# Shaping a minibinder against FtsY

A phenylalanine sits among the acidic side chains of a helix in FtsY, the signal recognition particle receptor, here from Thermoproteaceae. With a neighbouring methionine and nearby valines, it forms a hydrophobic patch with a charged rim, which a 73-residue minibinder faces with two helices.

Target sequence: MFDKLKNAFKSLTNTIVNSITTTELSEDKLNEIRDELFMQLVESDVAVDVADAISNAIVNYLRGLKVPRFGDKESVIKNGIIDIMSKLFSDIPDVDFMSEVIRLLQMKKPVVLLFLGPNGYGKTTTIAKITHQLMKRGYTAVWAAADTYRAGAIEQLEGHATKLGVRVIKHGYGSDPAAVAYDAINHAKVRGIDYVMIDTAGRMHTDINLMNELSKIQRVSRPDLSIFIADALLGNEALDIAKYYSKYVKIDGLIVTKVDAYPKGGAILTFLYELKKPIYFLGVGQGYDDLRPFSKAEFFRQLIL

Starting binder sequence: NEYLKRLKRLLKKFKKRGSLILFETLQEMVLRAIDEALDDDDDDDDDDLEEYIELANEVREAMEEFLERERRR

Modelled complex:
Amino acid sequence: MFDKLKNAFKSLTNTIVNSITTTELSEDKLNEIRDELFMQLVESDVAVDVADAISNAIVNYLRGLKVPRFGDKESVIKNGIIDIMSKLFSDIPDVDFMSEVIRLLQMKKPVVLLFLGPNGYGKTTTIAKITHQLMKRGYTAVWAAADTYRAGAIEQLEGHATKLGVRVIKHGYGSDPAAVAYDAINHAKVRGIDYVMIDTAGRMHTDINLMNELSKIQRVSRPDLSIFIADALLGNEALDIAKYYSKYVKIDGLIVTKVDAYPKGGAILTFLYELKKPIYFLGVGQGYDDLRPFSKAEFFRQLIL
Amino acid sequence: NEYLKRLKRLLKKFKKRGSLILFETLQEMVLRAIDEALDDDDDDDDDDLEEYIELANEVREAMEEFLERERRR
Repeated sequence: MFDKLKNAFKSLTNTIVNSITTTELSEDKLNEIRDELFMQLVESDVAVDVADAISNAIVNYLRGLKVPRFGDKESVIKNGIIDIMSKLFSDIPDVDFMSEVIRLLQMKKPVVLLFLGPNGYGKTTTIAKITHQLMKRGYTAVWAAADTYRAGAIEQLEGHATKLGVRVIKHGYGSDPAAVAYDAINHAKVRGIDYVMIDTAGRMHTDINLMNELSKIQRVSRPDLSIFIADALLGNEALDIAKYYSKYVKIDGLIVTKVDAYPKGGAILTFLYELKKPIYFLGVGQGYDDLRPFSKAEFFRQLIL
Repeated sequence: NEYLKRLKRLLKKFKKRGSLILFETLQEMVLRAIDEALDDDDDDDDDDLEEYIELANEVREAMEEFLERERRR
């Protein structure tokens, strides 16, 4: 997983170890390292400005760097690179999703979770995976079927709900999505249900009627978290869509899907850097257990160590 | 101009690597530099703009040569 991105950092480390002595690296050598890293990051799906930021930050760390003639050069260099990456991304929150939604439950019931993103990004499956984790911990949930205009959308959601034993609040085809969300919240209040999960439409992202629909759902449901589902395979397209959504609706964090089919890895760096939102989970398969918590620190260690 | 020097270095490296995404990335970088130079009314020296335009043509030609080789394979 992330093999191409891992290879970029492995190549960087090897180059530094082979080039560095007790004397400073020359500016010519630093430019060579910068250009090579930049090129490998771009080939790994890292956006241009993110690849620039990373390569420049690492070169600035290397400028003036000396390591002892005896000792573990590789470990010093790897730990230094991890520190630079951590600093470069330090303005992005790291949020343990399960801890956060449990904390929110102590403050109000129900906790309302709004799921956003285009069709085919894995939104409905992600709702099911999160609900599975919540139910394993003894919490209750109800779903709002607020994708009311797409044929088969309610049936898809109900298929997952049957497997998990979760109630779906629905109206007929063509119903007002905000009314469905409102009814699901009222149902949860009356029944003492812990979480409401709202599944929304994801038709063409340039559709202003969709954005107005999503904005209305958000105003009516007042979600505690609004979560954008980003398909790792679509990289910059997923980024552009997330940016477009954020003009009309608040996005609190991301879940990145299809990571098991994504050997490059660079889109994760791009999403963190460009959106400045926490990533709550990575989707790593088709099963209800195939959802991994995301941690920046663990991610950087995985890439570099 | 330091940025122009970097873009020329990258073109040399990208020709050796032979990757479409790298050529497309470099093309975008050069075209953005042209756009920024044109937006500056007071310009600046036409020398920088002219050099960026020349580089854009070189990148396009390199990309076309790469695509031609890929088509034959």

The target's patch comprises Phe38, Met39, Val42 and Val48, and its rim includes Arg34, Asp35, Glu36, Glu43 and Asp52. All structures and binding effects described here are computed, not measured. Each round mutates the running best, initially the starting binder, and is judged against it.

## Round 1: R17M

Arg17, on binder helix 1, forms salt bridges with the target's Glu36 and Glu43. Methionine in its place is expected to hurt binding. The variant cannot be placed reliably on the target, plausibly because a neutral side chain cannot pair with those glutamates.

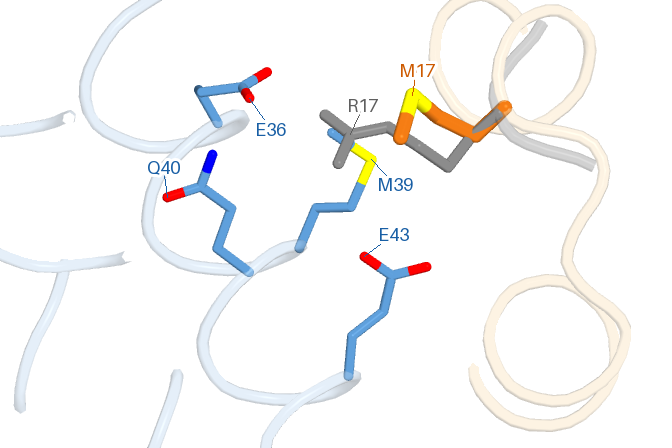
R17M near target Glu36, Met39, Gln40 and Glu43, with the old side chain gray, the new one orange and target residues blue. Here and below, any dashes link polar atoms that lie close in one sampled model; the discussion ignores those that don't recur across predictions.

## Round 2: L10E

Leu10 of binder helix 1 rests against target Asp35 and Phe38. The glutamate variant is inferior by the score, and its position on the target is uncertain. A carboxylate probably fits poorly between an aromatic ring and another acid.

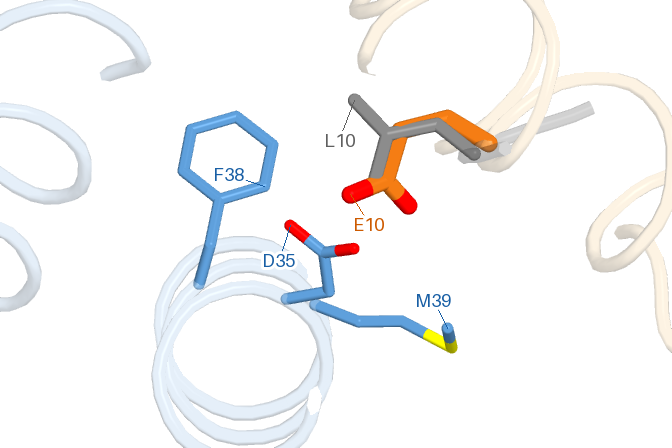
L10E beside target Asp35, Phe38 and Met39.

## Round 3: R6N

On helix 1, the binder's Arg6 pairs with target Asp52 but lies near the like charge of target Arg34. Asparagine is predicted to diminish binding. No dependable complex emerges, suggesting that relief from repulsion does not repay the loss of reach and the salt bridge.

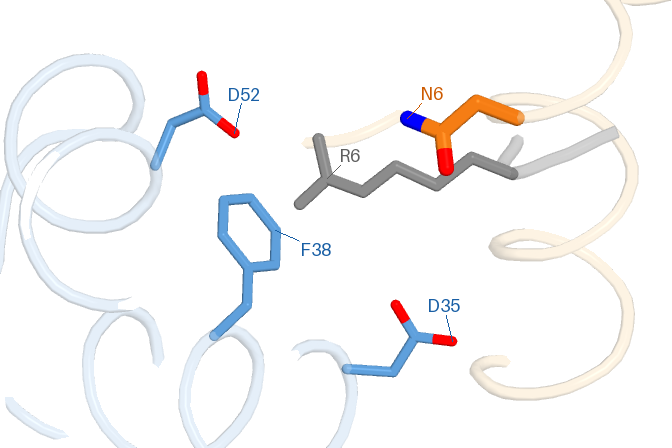
R6N with target Asp35, Phe38 and Asp52.

## Round 4: I21E

Ile21, on binder helix 2, leans on target Glu43. This mutation is expected to hurt, and it leaves the binding mode unresolved. Repulsion between the new glutamate and Glu43 is a likely cause.

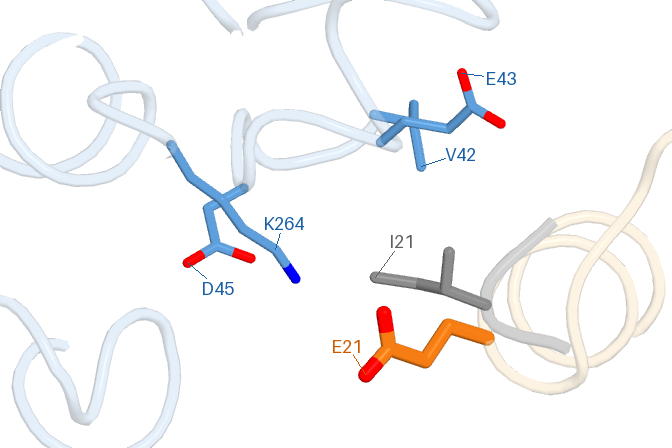
I21E near target Val42, Glu43, Asp45 and Lys264.

## Round 5: R6W

The binder's Arg6 still sits between attraction to target Asp52 and repulsion from target Arg34. Tryptophan is predicted to boost binding, and R6W enters the running best.

Trp6 lies against the target's Arg34, Phe38 and Asp52 and forms a hydrogen bond with its Asp35. Asparagine also removes the positive charge, so the benefit probably comes from what the indole adds: a broad packing surface with a hydrogen-bond donor on its edge.

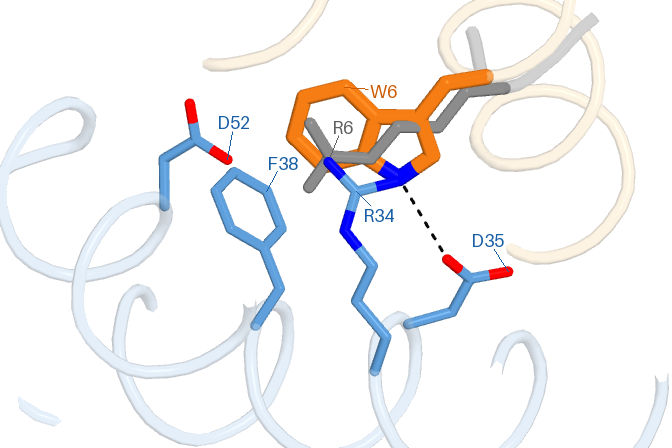
R6W among target Arg34, Asp35, Phe38 and Asp52.

## Round 6: Y3R, T25A and D35E

Thr25 on binder helix 2 contacts target Val42 and Val48, while the binder's Tyr3 (helix 1) and its own Asp35 (helix 2) make no lasting target contact. The combination is superior by the score, and all three mutations carry forward.

Ala25 only grazes the valines, and Arg3 and Glu35 stay out of steady contact. The contacts do not explain the gain, and no single mutation can be credited.

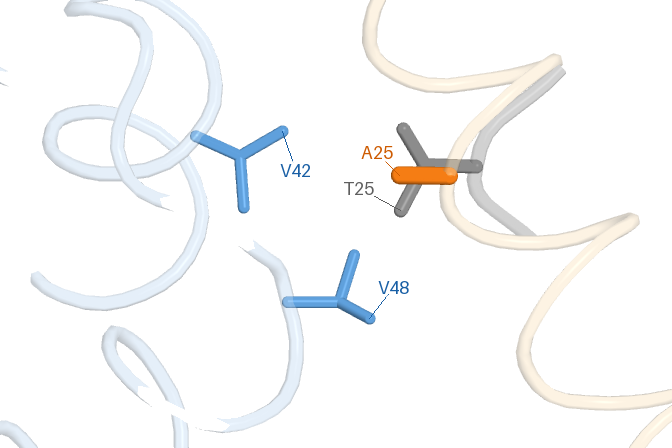
T25A opposite target Val42 and Val48.

## Round 7: R17Q, E28D and R32L

Binder Arg17 bridges target Glu36 and Glu43 and touches Met39. On binder helix 2, Glu28 brushes target Val48, and Arg32 brushes Val48 and Asp49. Together, the mutations are expected to hurt.

Gln17 keeps only a faint touch on Met39, while Asp28 and Leu32 disengage. Binder Ser19 gains a hydrogen bond to Glu43, but binder Lys13 loses its salt bridge to target Asp35, and binder Phe14 leaves Phe38. Lost charge pairing may be responsible, though the three effects cannot be separated.

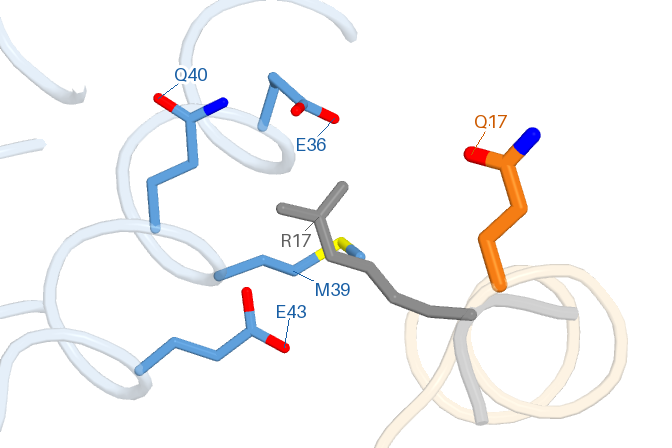
R17Q with target Glu36, Met39, Gln40 and Glu43.

## Round 8: R17M

Binder Arg17, paired with target Glu36 and Glu43, now changes alone in the updated running best. Methionine is again predicted to diminish binding.

Met17 finds no stable partner, and the binder's Lys13, Phe14 and Ile21 lose their packing against target Met39, Phe38 and Glu43, respectively. A new hydrogen bond from binder Ser19 to Glu43 does not compensate. The arginine may help seat its neighbours.

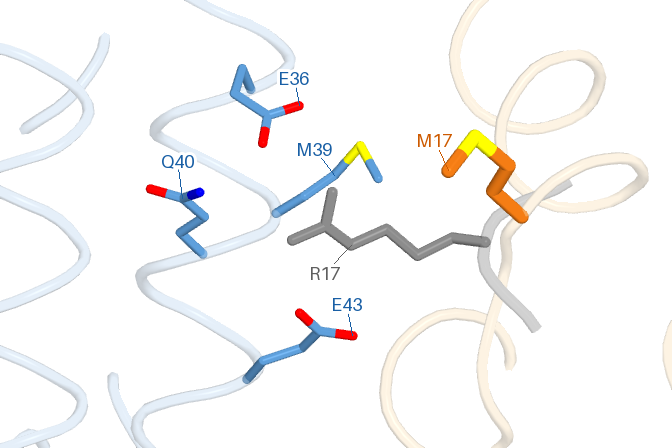
R17M beside target Glu36, Met39, Gln40 and Glu43.

## Round 9: R17V

A short, branched valine replaces binder Arg17, which spans target Glu36, Met39 and Glu43. By the score, the result is inferior.

Val17 touches Met39, but the salt bridges vanish and binder Lys13 loses its own Met39 contact. Every replacement tried at position 17 is neutral, which points to the charge as the missing ingredient.

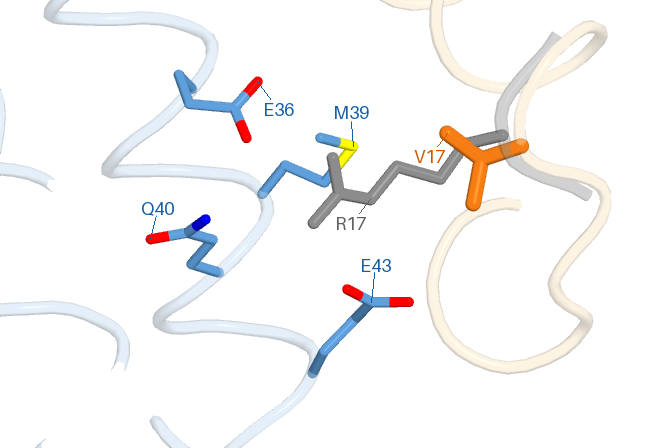
R17V facing target Glu36, Met39, Gln40 and Glu43.

## Round 10: L10F

Binder Leu10, lying against target Asp35 and Phe38, becomes a larger aromatic residue. The mutation is expected to hurt badly.

Phe10 keeps the same partners, but binder Trp6 loses its packing against target Phe38 and Asp52, and binder Arg9 parts from target Asn31. The ring seems to crowd a space that leucine already fills.

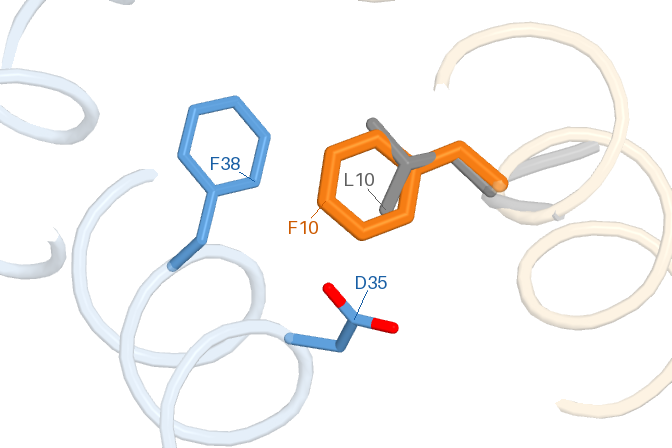
L10F against target Asp35 and Phe38.

## Round 11: W6N

The binder's Trp6 hydrogen-bonds to target Asp35 and covers Phe38 and Asp52. Asparagine is predicted to diminish binding sharply, and no trustworthy bound arrangement is found. An amide can donate a hydrogen bond, but it is presumably too small to replace the indole's packing.

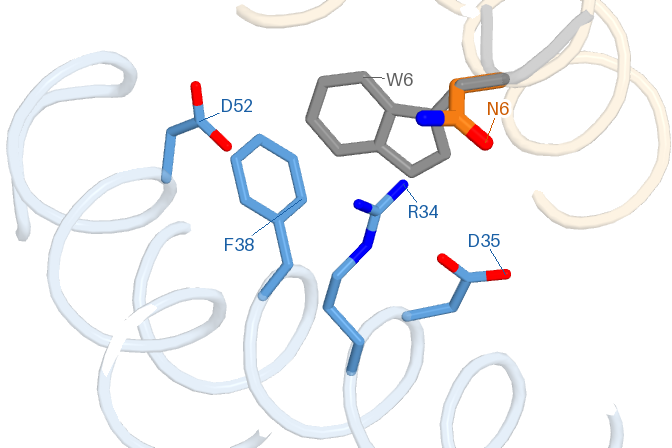
W6N, overlaid on the earlier design's pose, with target Arg34, Asp35, Phe38 and Asp52.

## Round 12: R3Y, K13R and L22N

On binder helix 1, Arg3 has no steady partner, while Lys13 pairs with target Asp35 and lies along Met39. Leu22 on helix 2 contacts target Met39, Val42 and Glu43. This set of mutations is inferior by the score.

Tyr3 remains unengaged, and Arg13 moves its salt bridge to target Glu36. Asn22 hydrogen-bonds to the Met39 backbone and still touches Glu43, but gives up Val42. Binder Arg17 also loses its bridge to Glu43. Either rearranged charge pairs or reduced hydrophobic contact could account for the decline.

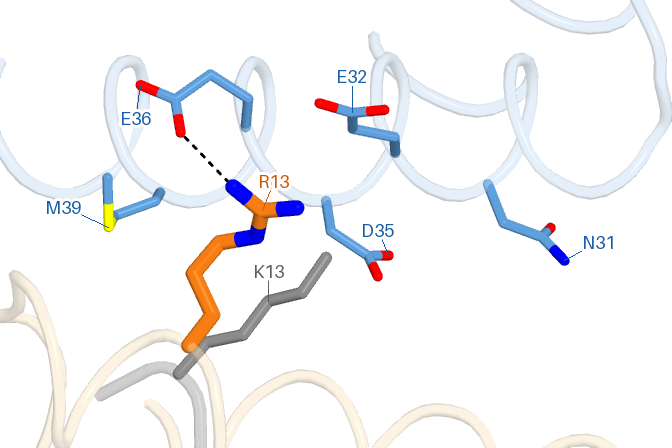
K13R near target Asn31, Glu32, Asp35, Glu36 and Met39.

## Round 13: K13I

Binder Lys13 lays its aliphatic stem against target Asp35 and Met39, and its amine pairs with Asp35. With isoleucine, the design is far inferior by the score.

Ile13 retains both packing partners but cannot form the salt bridge. That suggests the charged tip supplies much of the lysine's value.

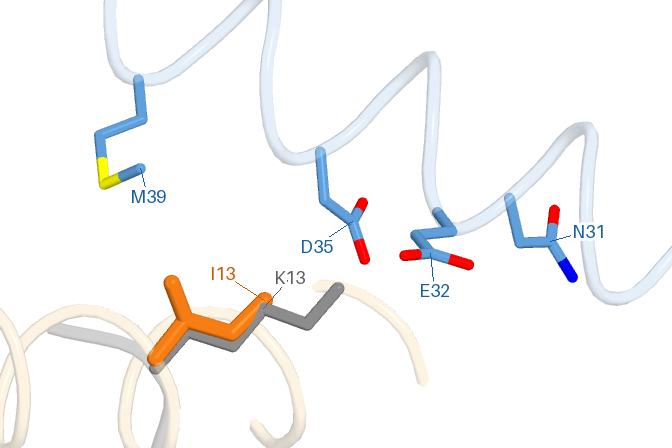
K13I with target Asn31, Glu32, Asp35 and Met39.

## Round 14: F14L

Phe14 on binder helix 1 sits against target Phe38 and Met39. Leucine is expected to help, and F14L joins the running best.

Leu14 contacts only Met39, while Ser19 in the binder's loop gains a hydrogen bond to target Glu43. The smaller side chain may let the binder settle more comfortably. That hydrogen bond also appears in rounds 7 and 8, so it does not guarantee a gain.

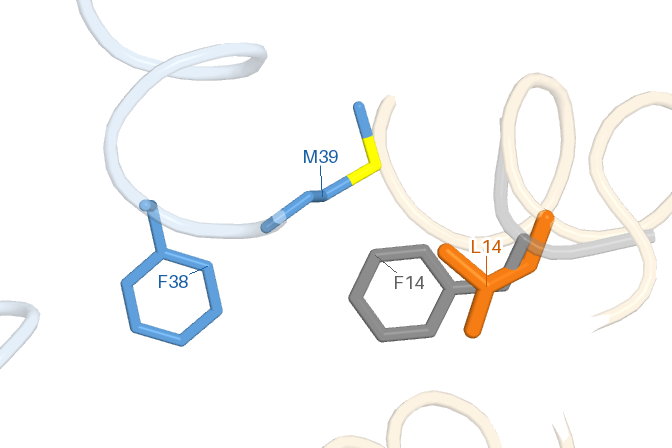
F14L beside target Phe38 and Met39.

## Round 15: M29F

Met29 on binder helix 2 reaches target Phe38 and Val48. Phenylalanine here is predicted to diminish binding.

Phe29 keeps Val48 but trades Phe38 for target Asp52. A flexible methionine probably follows the hydrophobic patch better than a rigid ring does.

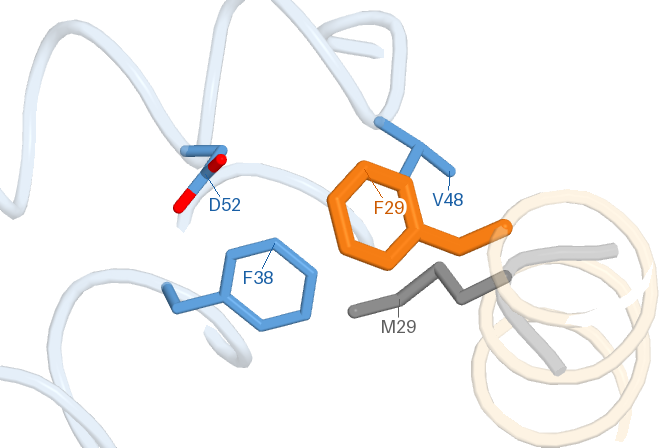
M29F among target Phe38, Val48 and Asp52.

## Round 16: W6F, L10M and L22F

Binder Trp6 contacts target Arg34, Phe38 and Asp52 and hydrogen-bonds to Asp35. Binder Leu10 touches target Asp35, Phe38 and Met39, and binder Leu22 touches Met39, Val42 and Glu43. Changing all three is expected to hurt greatly.

Met10 and Phe22 keep their predecessors' partners, but Phe6 lacks the hydrogen bond and the Asp52 contact. Elsewhere in the binder, Met29 gains Asp52, while Leu14 loses Met39, Ser19 its bond to Glu43, and Ile21 its contact with Val42. The altered shapes may unsettle the whole fit, with no one mutation clearly to blame.

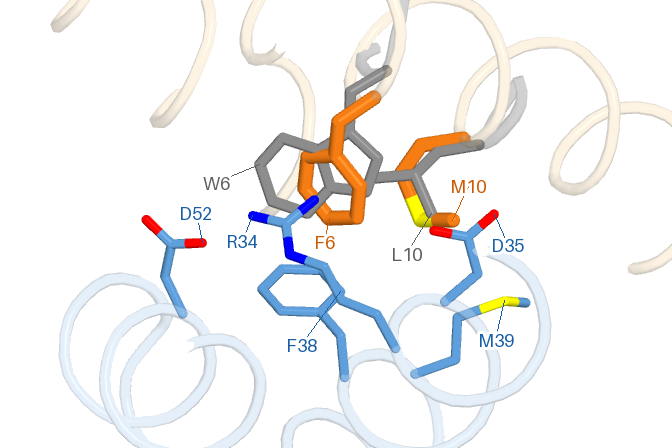
W6F and L10M with target Arg34, Asp35, Phe38, Met39 and Asp52.

## The design with Y3R, R6W, F14L, T25A and D35E

The overall best is the design from round 14. It is far superior to the start by the score, and its interface is predicted with confidence.

Final binder sequence: NERLKWLKRLLKKLKKRGSLILFEALQEMVLRAIEEALDDDDDDDDDDLEEYIELANEVREAMEEFLERERRR

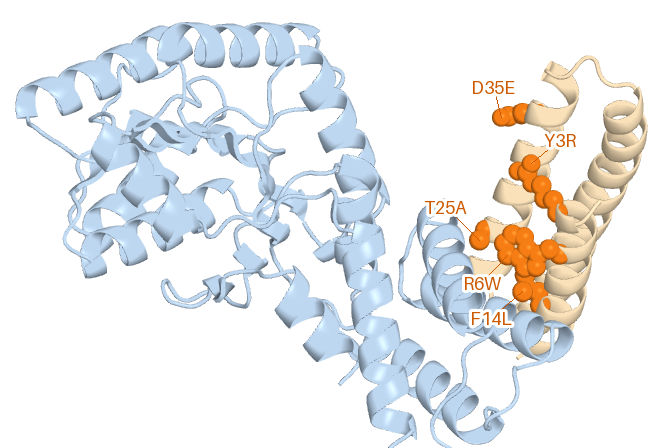
The whole final complex, with the target pale blue, the binder pale orange and side chains that differ from the start as orange spheres.

## What this target wants from a binder

The predictions favor moderately sized hydrophobic side chains over the target's Phe38, Met39, Val42 and Val48, supplied by the binder's Leu10, Leu14, Ile21, Leu22 and Met29. At binder position 6 they favor tryptophan, which both covers Phe38 and hydrogen-bonds to target Asp35.

Along the acidic rim, they favor long, positive side chains: binder Lys13 for target Asp35, and binder Arg17 for target Glu36 and Glu43. The binder's Arg9 and Ser19 add polar contacts, though neither is tested by mutation.

The binder changes to avoid, as modelled, are acids at positions 10 and 21, neutral residues at 13 and 17, a small polar residue at 6, and phenylalanine at 10, 14 or 29.